The surface this nanobody covered was a mostly looped patch on a putative nucleotidyltransferase from Thermodesulfobacteriota, possibly a single domain of the full protein. It ran from an acidic helix end through a hydrophobic loop to a strand, and took in a second short loop alongside. All structures and binding outcomes here were predicted by computation, and none was measured.

Target sequence: MIFVHLLKHINLPQKTISQLIEIFSAYPEIEKVIVFGSRAMGNEKPGSDIDLAISGLKVTSELVEKIHNYLEEETLFPYFFDCLHFETLTNPDLRNHILEYGKILYHRG

Starting nanobody: QVQLQESGGGLVQPGGSLRLSCAASGTTLSINKNGWYRQAPGKERELVASITSSGRTNYAESVEGRFTISRDNVKNTLYLQMNSLKPEDTAMYYCRDFRSDSWGQGTQVTVSS

Structure prediction before any mutation:
């Protein structure tokens, strides 16, 4: 598994990446988390959101909302997060953007 | 233009207390996430306390139980109450508004016998 190589393409501090992976690994429903948007493309501003697509066959939109609230309210992260439930996306342009330009942050083995 | 001005630093003995203030203009702190950083000589800046728009607070392990962040929405001012101060808390303290990525100039806290 080459998580470390994939993580080099995400413009976030390595400590932040490691902390996020630890959080996501606590949820067996999550199969994959993809960073997309400006931080995956490398054109982020310092105040830019961290855009996350959360994927897994057992992931529910309610779980995604819980994770979003946890990241925003219960951590010391100096970031704002947007969390999407990947399997419920119907906009083909957004889905294609995530698939083409997203970077895998977390993948359950 | 966002401006943040820290005050309240100084010299204090171990076990003492200080209250830092950060007056803001050009942004409304209450609709954003804000926090206090510190930087000791030769070290990286570290975030020690944060407060969300909803008022939820979070702390670094090294200060939890001793420091309290708060915000006065009427005065548009962020505070850090620092109790049970230790020499390891000696640093320049900065406030930051995370959305605008704006920083103050800092206020020095020195804990020394």
């Amino acid at each position: 598994m080459i998580f470390v190589h994939l993580l080099k393409h995400i413009n976030l501090p390595q400590k932040t990446i490691s902390q996020l992976i630890e959080i996501f690994s606590a949820y067996p429903e999550i199969e994959k988390v993809i960073v997309f948007g400006s931080r995956a493309m490398g054109n982020e501003k310092p105040g830019s959101d961290i855009d996350l697509a959360i994927s897994g066959l057992k992931v529910t939109s309610e779980l995604v909302e819980k994770i979003h609230n946890y990241l925003e309210e219960e951590t010391l992260f100096p970031y704002f997060f947007d969390c999407l439930h990947f399997e419920t996306l119907t906009n083909p342009d957004l889905r294609n953007h995530i698939l083409e330009y997203g970077k895998i942050l977390y993948h359950r083995g | 233009q966002v401006q943040l001005q820290e005050s309240g630093g100084g010299l204090v003995q171990p076990g003492g207390s200080l209250r830092l203030s950060c007056a803001a203009s050009g942004t409304t702190l209450s609709i954003n996430k804000n926090g206090w950083y510190r930087q000791a000589p030769g070290k990286e800046r570290e975030l020690v306390a944060s407060i969300t728009s909803s008022g939820r607070t979070n702390y670094a392990e090294s200060v939890e139980g001793r420091f309290t962040i708060s915000r006065d929405n009427v005065k548009n001012t962020l505070y850090l109450q620092m109790n049970s101060l230790k020499p390891e808390d000696t640093a320049m303290y900065y406030c930051r508004d995370f959305r605008s990525d704006s920083w103050g100039q800092g206020t020095q806290v020195t804990v020394s016998s």

Residues are numbered sequentially along each chain, without an antibody numbering scheme. In the starting model, the binder's CDR2 lay along target Glu73 to Leu76, with framework Leu47 against target Leu76 and Pro78. Lys33 of CDR1 reached target Glu72 and the nearby backbone, while CDR3 covered target Pro78, Phe80, Pro46, Gly47 and Asp49. Each variant was compared with the best design up to that point, which I call the baseline.

The first variant, with N58R, R96G and R99Y, was a far weaker predicted hit than the starting baseline. It had no reliable docked pose. Binder Asn58 had hydrogen-bonded to the backbone of target Glu73 and Thr75, Arg99 had formed a salt bridge with target Asp49, and Arg96 had only grazed target Pro78. Arginine was probably too long to copy the asparagine's bonds, and tyrosine could not supply the charge, but the three effects could not be separated.

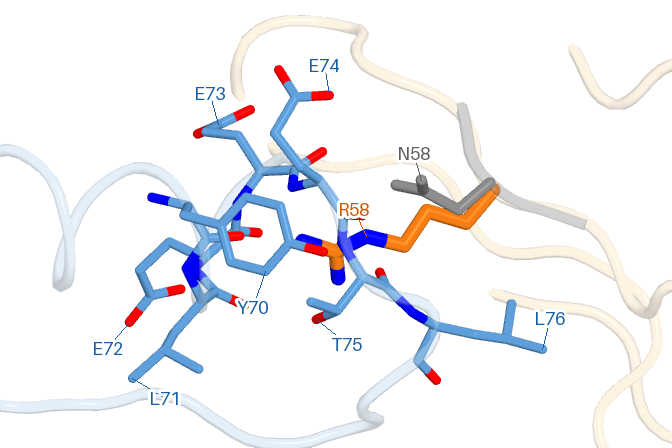
N58R overlaid on the baseline pose near target Glu73 to Leu76, with the old side chain gray, the new one orange and target residues blue. The close-ups each come from a single predicted structure, whose polar contacts are dashed; the description keeps to bonds found in a majority of the models.

The model said that K33R alone greatly weakened the interface, leaving no dependable pose. Binder Lys33 had paired with target Glu72, donated hydrogen bonds to the backbone of Glu72, Phe77 and Tyr79, and rested against Phe80. Arginine kept the positive charge, so I inferred that shape mattered too. A compact ammonium group can sit among converging carbonyls where a broad, flat guanidinium may not fit.

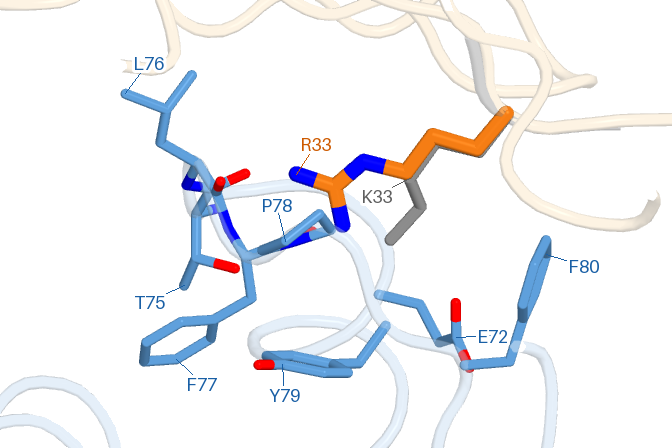
K33R overlaid on the baseline pose, with target Glu72, Phe77, Tyr79 and Phe80.

Swapping in K33T, R56D and D101G was expected to leave a much weaker binder, and no convincing complex emerged. Threonine had neither the reach nor the charge of Lys33. Binder Arg56 had formed a salt bridge with target Glu74, so aspartate there would have faced a like charge, and glycine removed the side chain that lay on target Pro46. Losing the lysine may have been enough by itself.

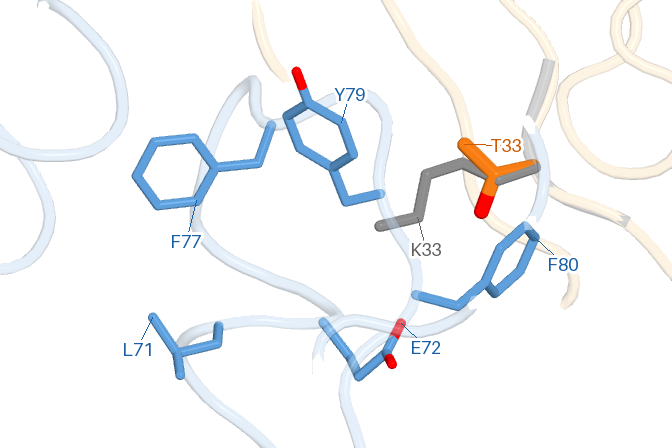
K33T overlaid on the baseline pose, near target Glu72, Phe77, Tyr79 and Phe80.

With N58T alone, the binder was a far weaker predicted hit than the baseline and had no well-defined pose. Besides bonding to the target backbone, Asn58 had fitted against target Glu74, Thr75 and Leu76. Threonine is also small and polar, but it branches early and lacks the amide, so it probably could not reach the same backbone atoms.

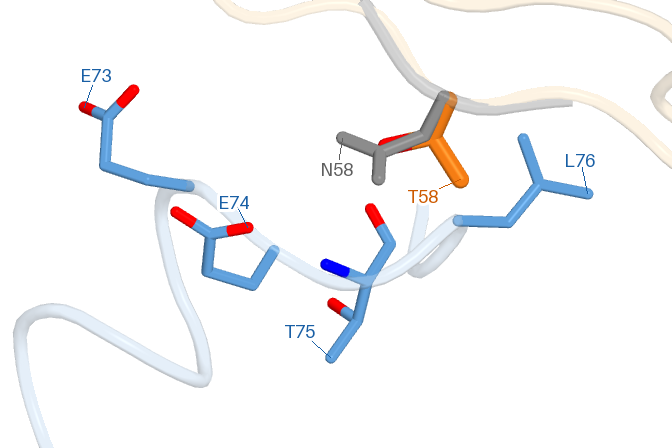
N58T overlaid on the baseline pose, beside target Glu73 to Leu76.

The model said that I31S, R56S and D101S together strengthened the interface, and this variant became the baseline. Binder Ser56 gave up the arginine's salt bridge to target Glu74 and instead hydrogen-bonded to Glu73, joining binder Thr52 and Ser54 around that glutamate. Ser101 still lay on target Pro46, and position 31 made no lasting contact before or after.

Elsewhere, new packing appeared between binder Lys33 and target Glu72, binder Phe98 and target Phe80, and binder Arg99 and target Gly47. The nanobody seemed to have settled more closely, perhaps helped by shedding a negative charge near an acidic surface, though no single substitution could take the credit.

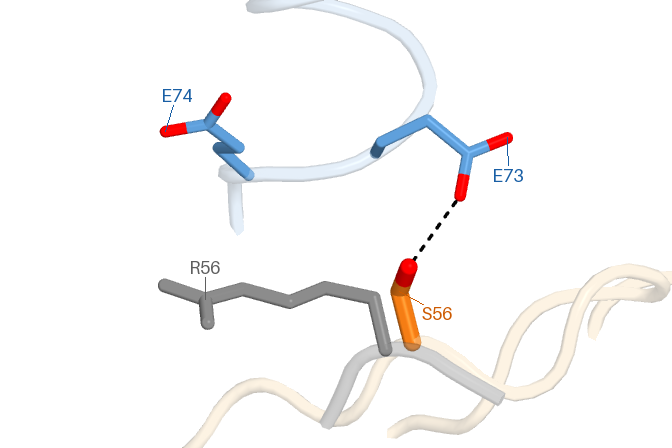
R56S beside target Glu73 and Glu74.

Introducing N58Y, F98Y and R99K gave a much weaker predicted binder that could not be placed with confidence. Tyrosine at 58 replaced the backbone-binding amide with a bulky ring. At 98 it added a hydroxyl to a ring that had sat on nonpolar target Pro78 and Phe80. Lysine kept the charge of Arg99 but may have been unable to span both target Asp49 and the Gly47 backbone. Any of these could have contributed.

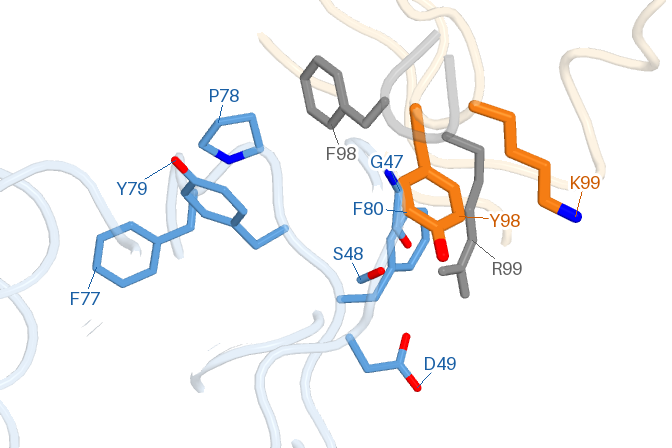
F98Y and R99K overlaid on the baseline pose, with target Gly47, Asp49, Pro78 and Phe80.

The variant carrying S56M, Y59D and R99M ranked as a far weaker predicted hit than the baseline, although it still docked. Binder Met99 kept the packing against target Gly47 and Phe80 but lost the Asp49 salt bridge and the backbone hydrogen bond. Met56 likewise touched target Glu73 without bonding to it, while position 59 only brushed target Leu76 in either form. Packing alone apparently did not replace the polar interactions.

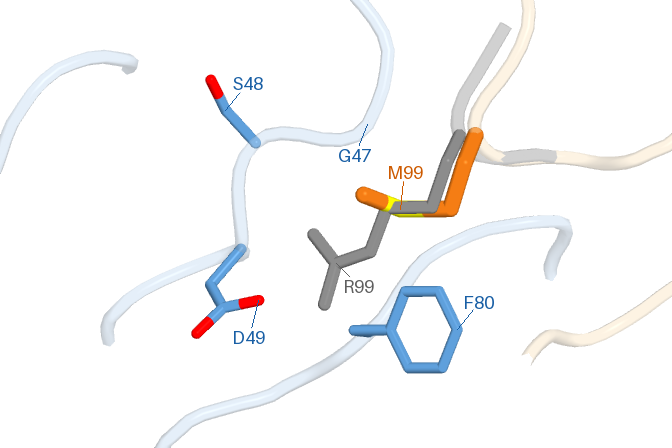
R99M near target Gly47, Asp49 and Phe80.

According to the model, S54A, F98Y and R99F severely weakened the interface, and no trustworthy pose remained. Alanine removed the hydroxyl that binder Ser54 had offered target Glu73. Phenylalanine at 99 might have suited target Phe80 but had nothing to offer Asp49. Tyrosine at 98 again came alongside the loss of Arg99, so its own effect stayed unknown.

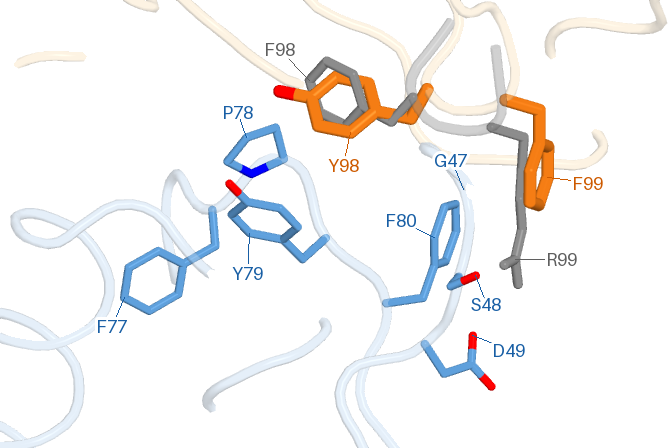
F98Y and R99F overlaid on the baseline pose, near target Asp49, Pro78 and Phe80.

Swapping in T28I, T52S and S101D was predicted to leave a much weaker binder. Binder Ser52 kept the hydrogen bond to target Glu73 but lost the threonine's packing, Asp101 still touched target Pro46, and position 28 stayed clear of the target. Binder Lys33 regained a backbone bond to target Phe77 but no longer packed against Glu72. Binder Phe98 also lost target Phe80, and Arg99 lost its bond to target Gly47. The missing methyl group, the restored negative charge or both may have loosened the fit.

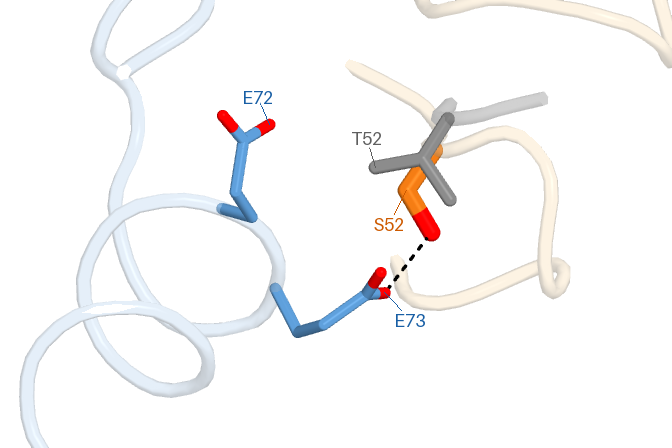
T52S beside target Glu72 and Glu73.

With N32H, K33H and S100M, the binder was a far weaker predicted hit than the baseline and found no settled pose. Binder Asn32 and Ser100 had been only in glancing contact with target Phe80 and Pro46, respectively, which made Lys33 the likeliest source of the loss. Histidine is shorter and mostly neutral, a poor match for target Glu72 and the neighboring carbonyls.

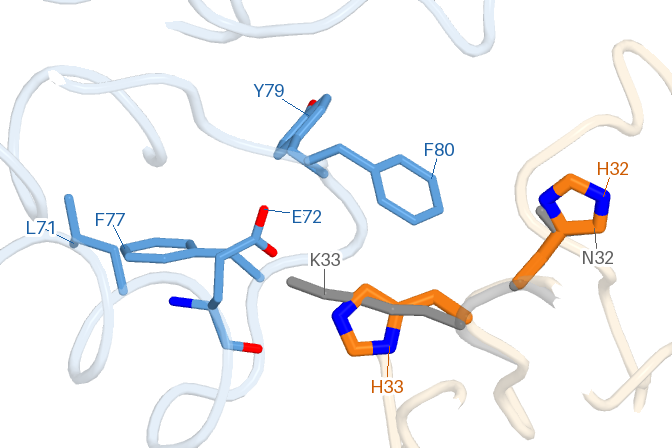
K33H and N32H overlaid on the baseline pose, with target Glu72, Phe77, Tyr79 and Phe80.

The model said that L29F left the interface essentially intact. Neither leucine nor phenylalanine at this CDR1 position made persistent contact with the target, which was consistent with the larger ring making little difference. The substitution was not carried forward.

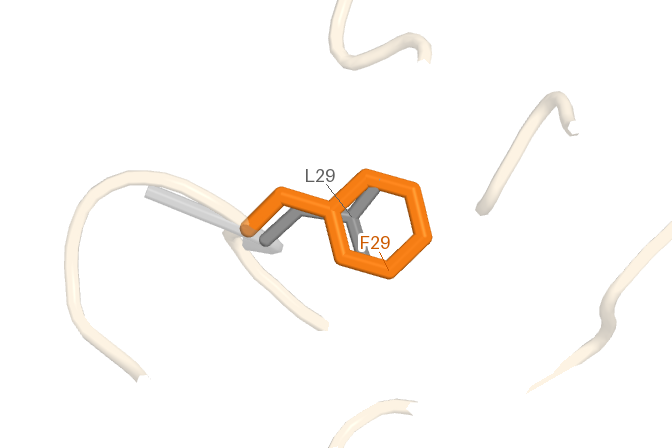
L29F, with no target residue close enough to be drawn.

Swapping in S100Y was predicted to give a stronger binder, and it became the new baseline. Binder Ser100 had only skimmed target Pro46, and the tyrosine made no consistent target contact at all, so the contacts did not explain the gain. The ring may have influenced the conformation of CDR3 beside Phe98 and Arg99, but that is conjecture.

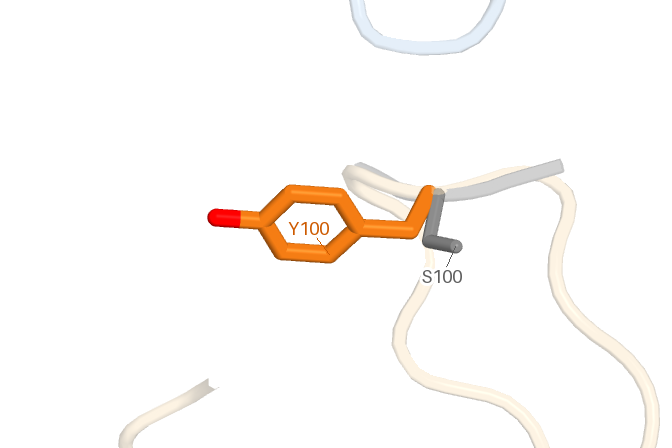
S100Y, with no target residue close enough to be drawn.

The variant with S50A, F98R and S101T was a much weaker predicted hit than this baseline, with no credible pose. Arginine put a flexible, charged side chain where the binder's Phe98 ring had covered target Pro78 and Phe80. That looked more disruptive than trimming binder Ser50, at the fringe of target Thr75 and Leu76, or adding a methyl group beside target Pro46, though none was tested alone.

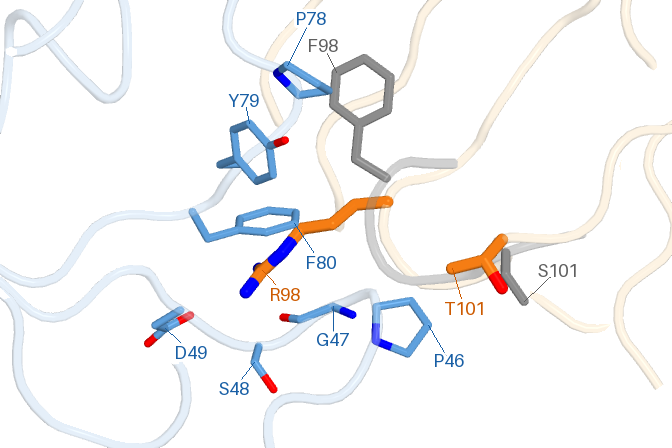
F98R and S101T overlaid on the baseline pose, with target Pro46, Pro78 and Phe80.

In the model, K33R, S50L and R99K sharply weakened the interface, and the docking became uncertain. Exchanging lysine and arginine preserved the binder's charge but changed the groups presented to target Glu72 and Asp49. K33R had already been damaging alone, so this said little about lysine at 99 or the bulkier leucine near target Thr75 and Leu76.

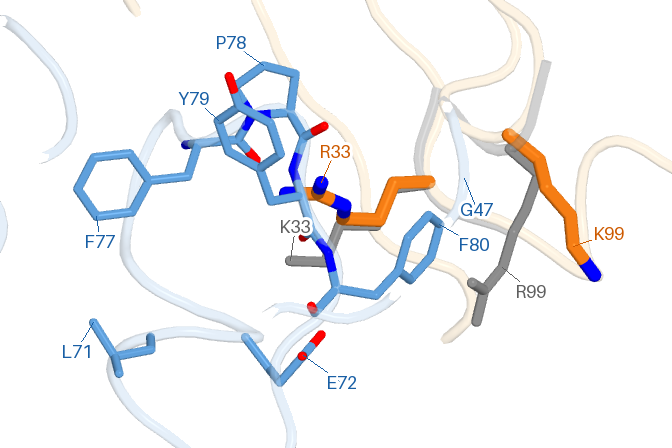
K33R and R99K overlaid on the baseline pose, near target Gly47, Glu72, Tyr79 and Phe80.

Introducing S50V, N58H and F98G was expected to leave a far weaker binder, and it produced no reliable complex. Histidine can donate a hydrogen bond, but its ring probably could not match the geometry of Asn58 against the target Glu73 and Thr75 backbone. Glycine stripped away the cover over target Pro78 and Phe80, and valine added bulk at the marginal position 50. Their shares of the loss were unresolved.

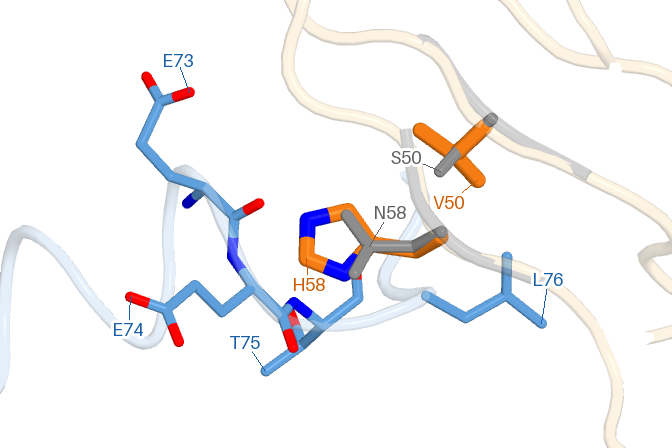
N58H and S50V overlaid on the baseline pose, beside target Glu73 to Leu76.

Carrying T52E, F98V and R99H, the binder was a much weaker predicted hit than the baseline and again lacked a clear pose. Glutamate placed a negative charge where binder Thr52 had bonded to target Glu73. Valine offered less surface to target Pro78 and Phe80, and histidine lacked the arginine's reach and dependable charge toward target Asp49. All three were plausible liabilities.

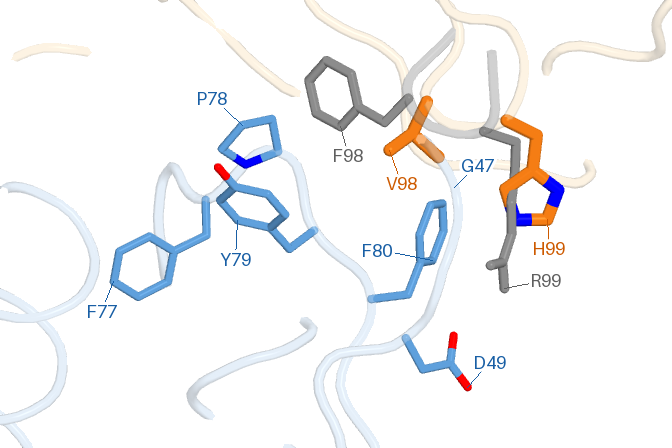
F98V and R99H overlaid on the baseline pose, with target Gly47, Asp49, Pro78 and Phe80.

The model said that S56L, Y59L and S101G greatly weakened the interface, though a pose survived. Binder Leu56, like methionine earlier, leaned on target Glu73 without the serine's hydrogen bond. Gly101 lost contact with target Pro46 and may have made CDR3 floppier, while position 59 remained at the very edge of target Leu76. The losses at 56 and 101 seemed the likelier causes.

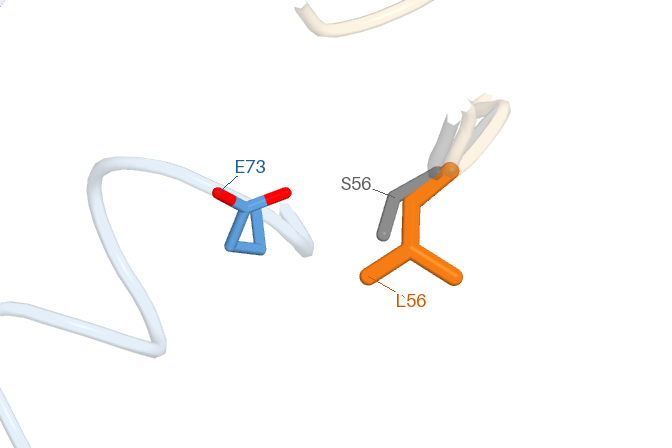
S56L beside target Glu73.

Swapping in S101V was predicted to leave an about equally good binder. Valine rested on target Pro46 as serine had, suggesting that this contact needed no hydroxyl and could accept a small nonpolar group. The baseline kept its serine.

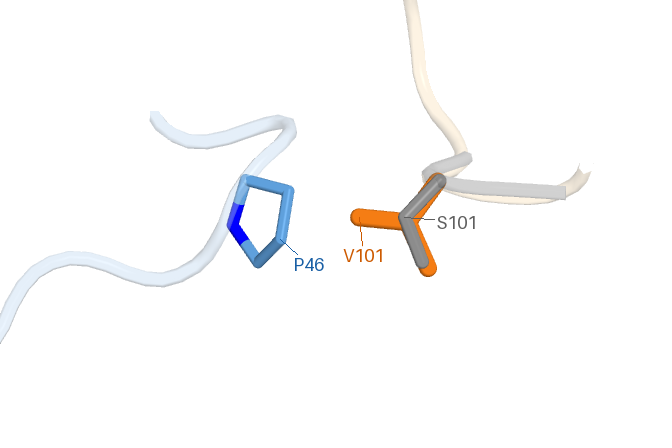
S101V beside target Pro46.

The best design overall therefore carried I31S, R56S, D101S and S100Y. It was predicted to bind far better than the starting nanobody, with a confidently modelled interface.

Final nanobody: QVQLQESGGGLVQPGGSLRLSCAASGTTLSSNKNGWYRQAPGKERELVASITSSGSTNYAESVEGRFTISRDNVKNTLYLQMNSLKPEDTAMYYCRDFRYSSWGQGTQVTVSS

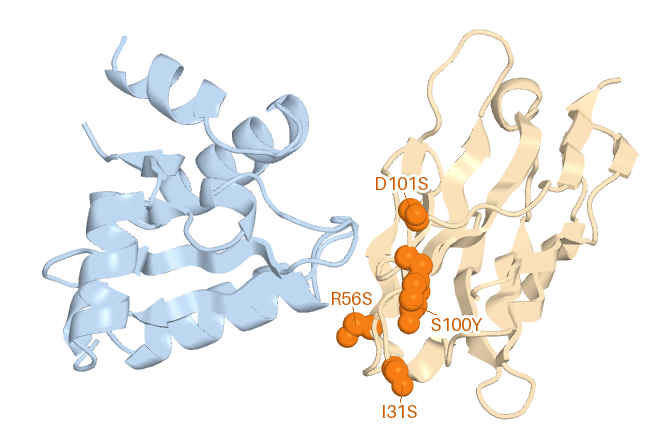
The final complex, with the target pale blue, the binder pale orange and the side chains that differ from the start shown as orange spheres.

Taken together, the predictions favored precisely shaped polar side chains against this target's carboxylates and exposed backbone. The clearest cases were binder Lys33, at target Glu72 and the Tyr79 backbone, and binder Asn58, along the Glu73 and Thr75 backbone, where even conservative single substitutions were very costly. With less certainty, since these positions changed only in combinations, they favored Arg99 for target Asp49 and Gly47, Phe98 over target Pro78 and Phe80, and the small hydroxyl side chains of Thr52, Ser54 and Ser56 around target Glu73. Framework Leu47 supplied hydrophobic packing on target Leu76 and Pro78 but was never varied.

At the binder's periphery, the predictions accepted serine or valine at 101 and leucine or phenylalanine at 29, and preferred tyrosine to serine at 100 for reasons the contacts did not reveal. They disfavored variants that brought acidic residues toward this acidic patch, replaced hydrogen-bonding groups with hydrophobic ones, or removed the ring at 98, and they gave no support to treating lysine and arginine as interchangeable.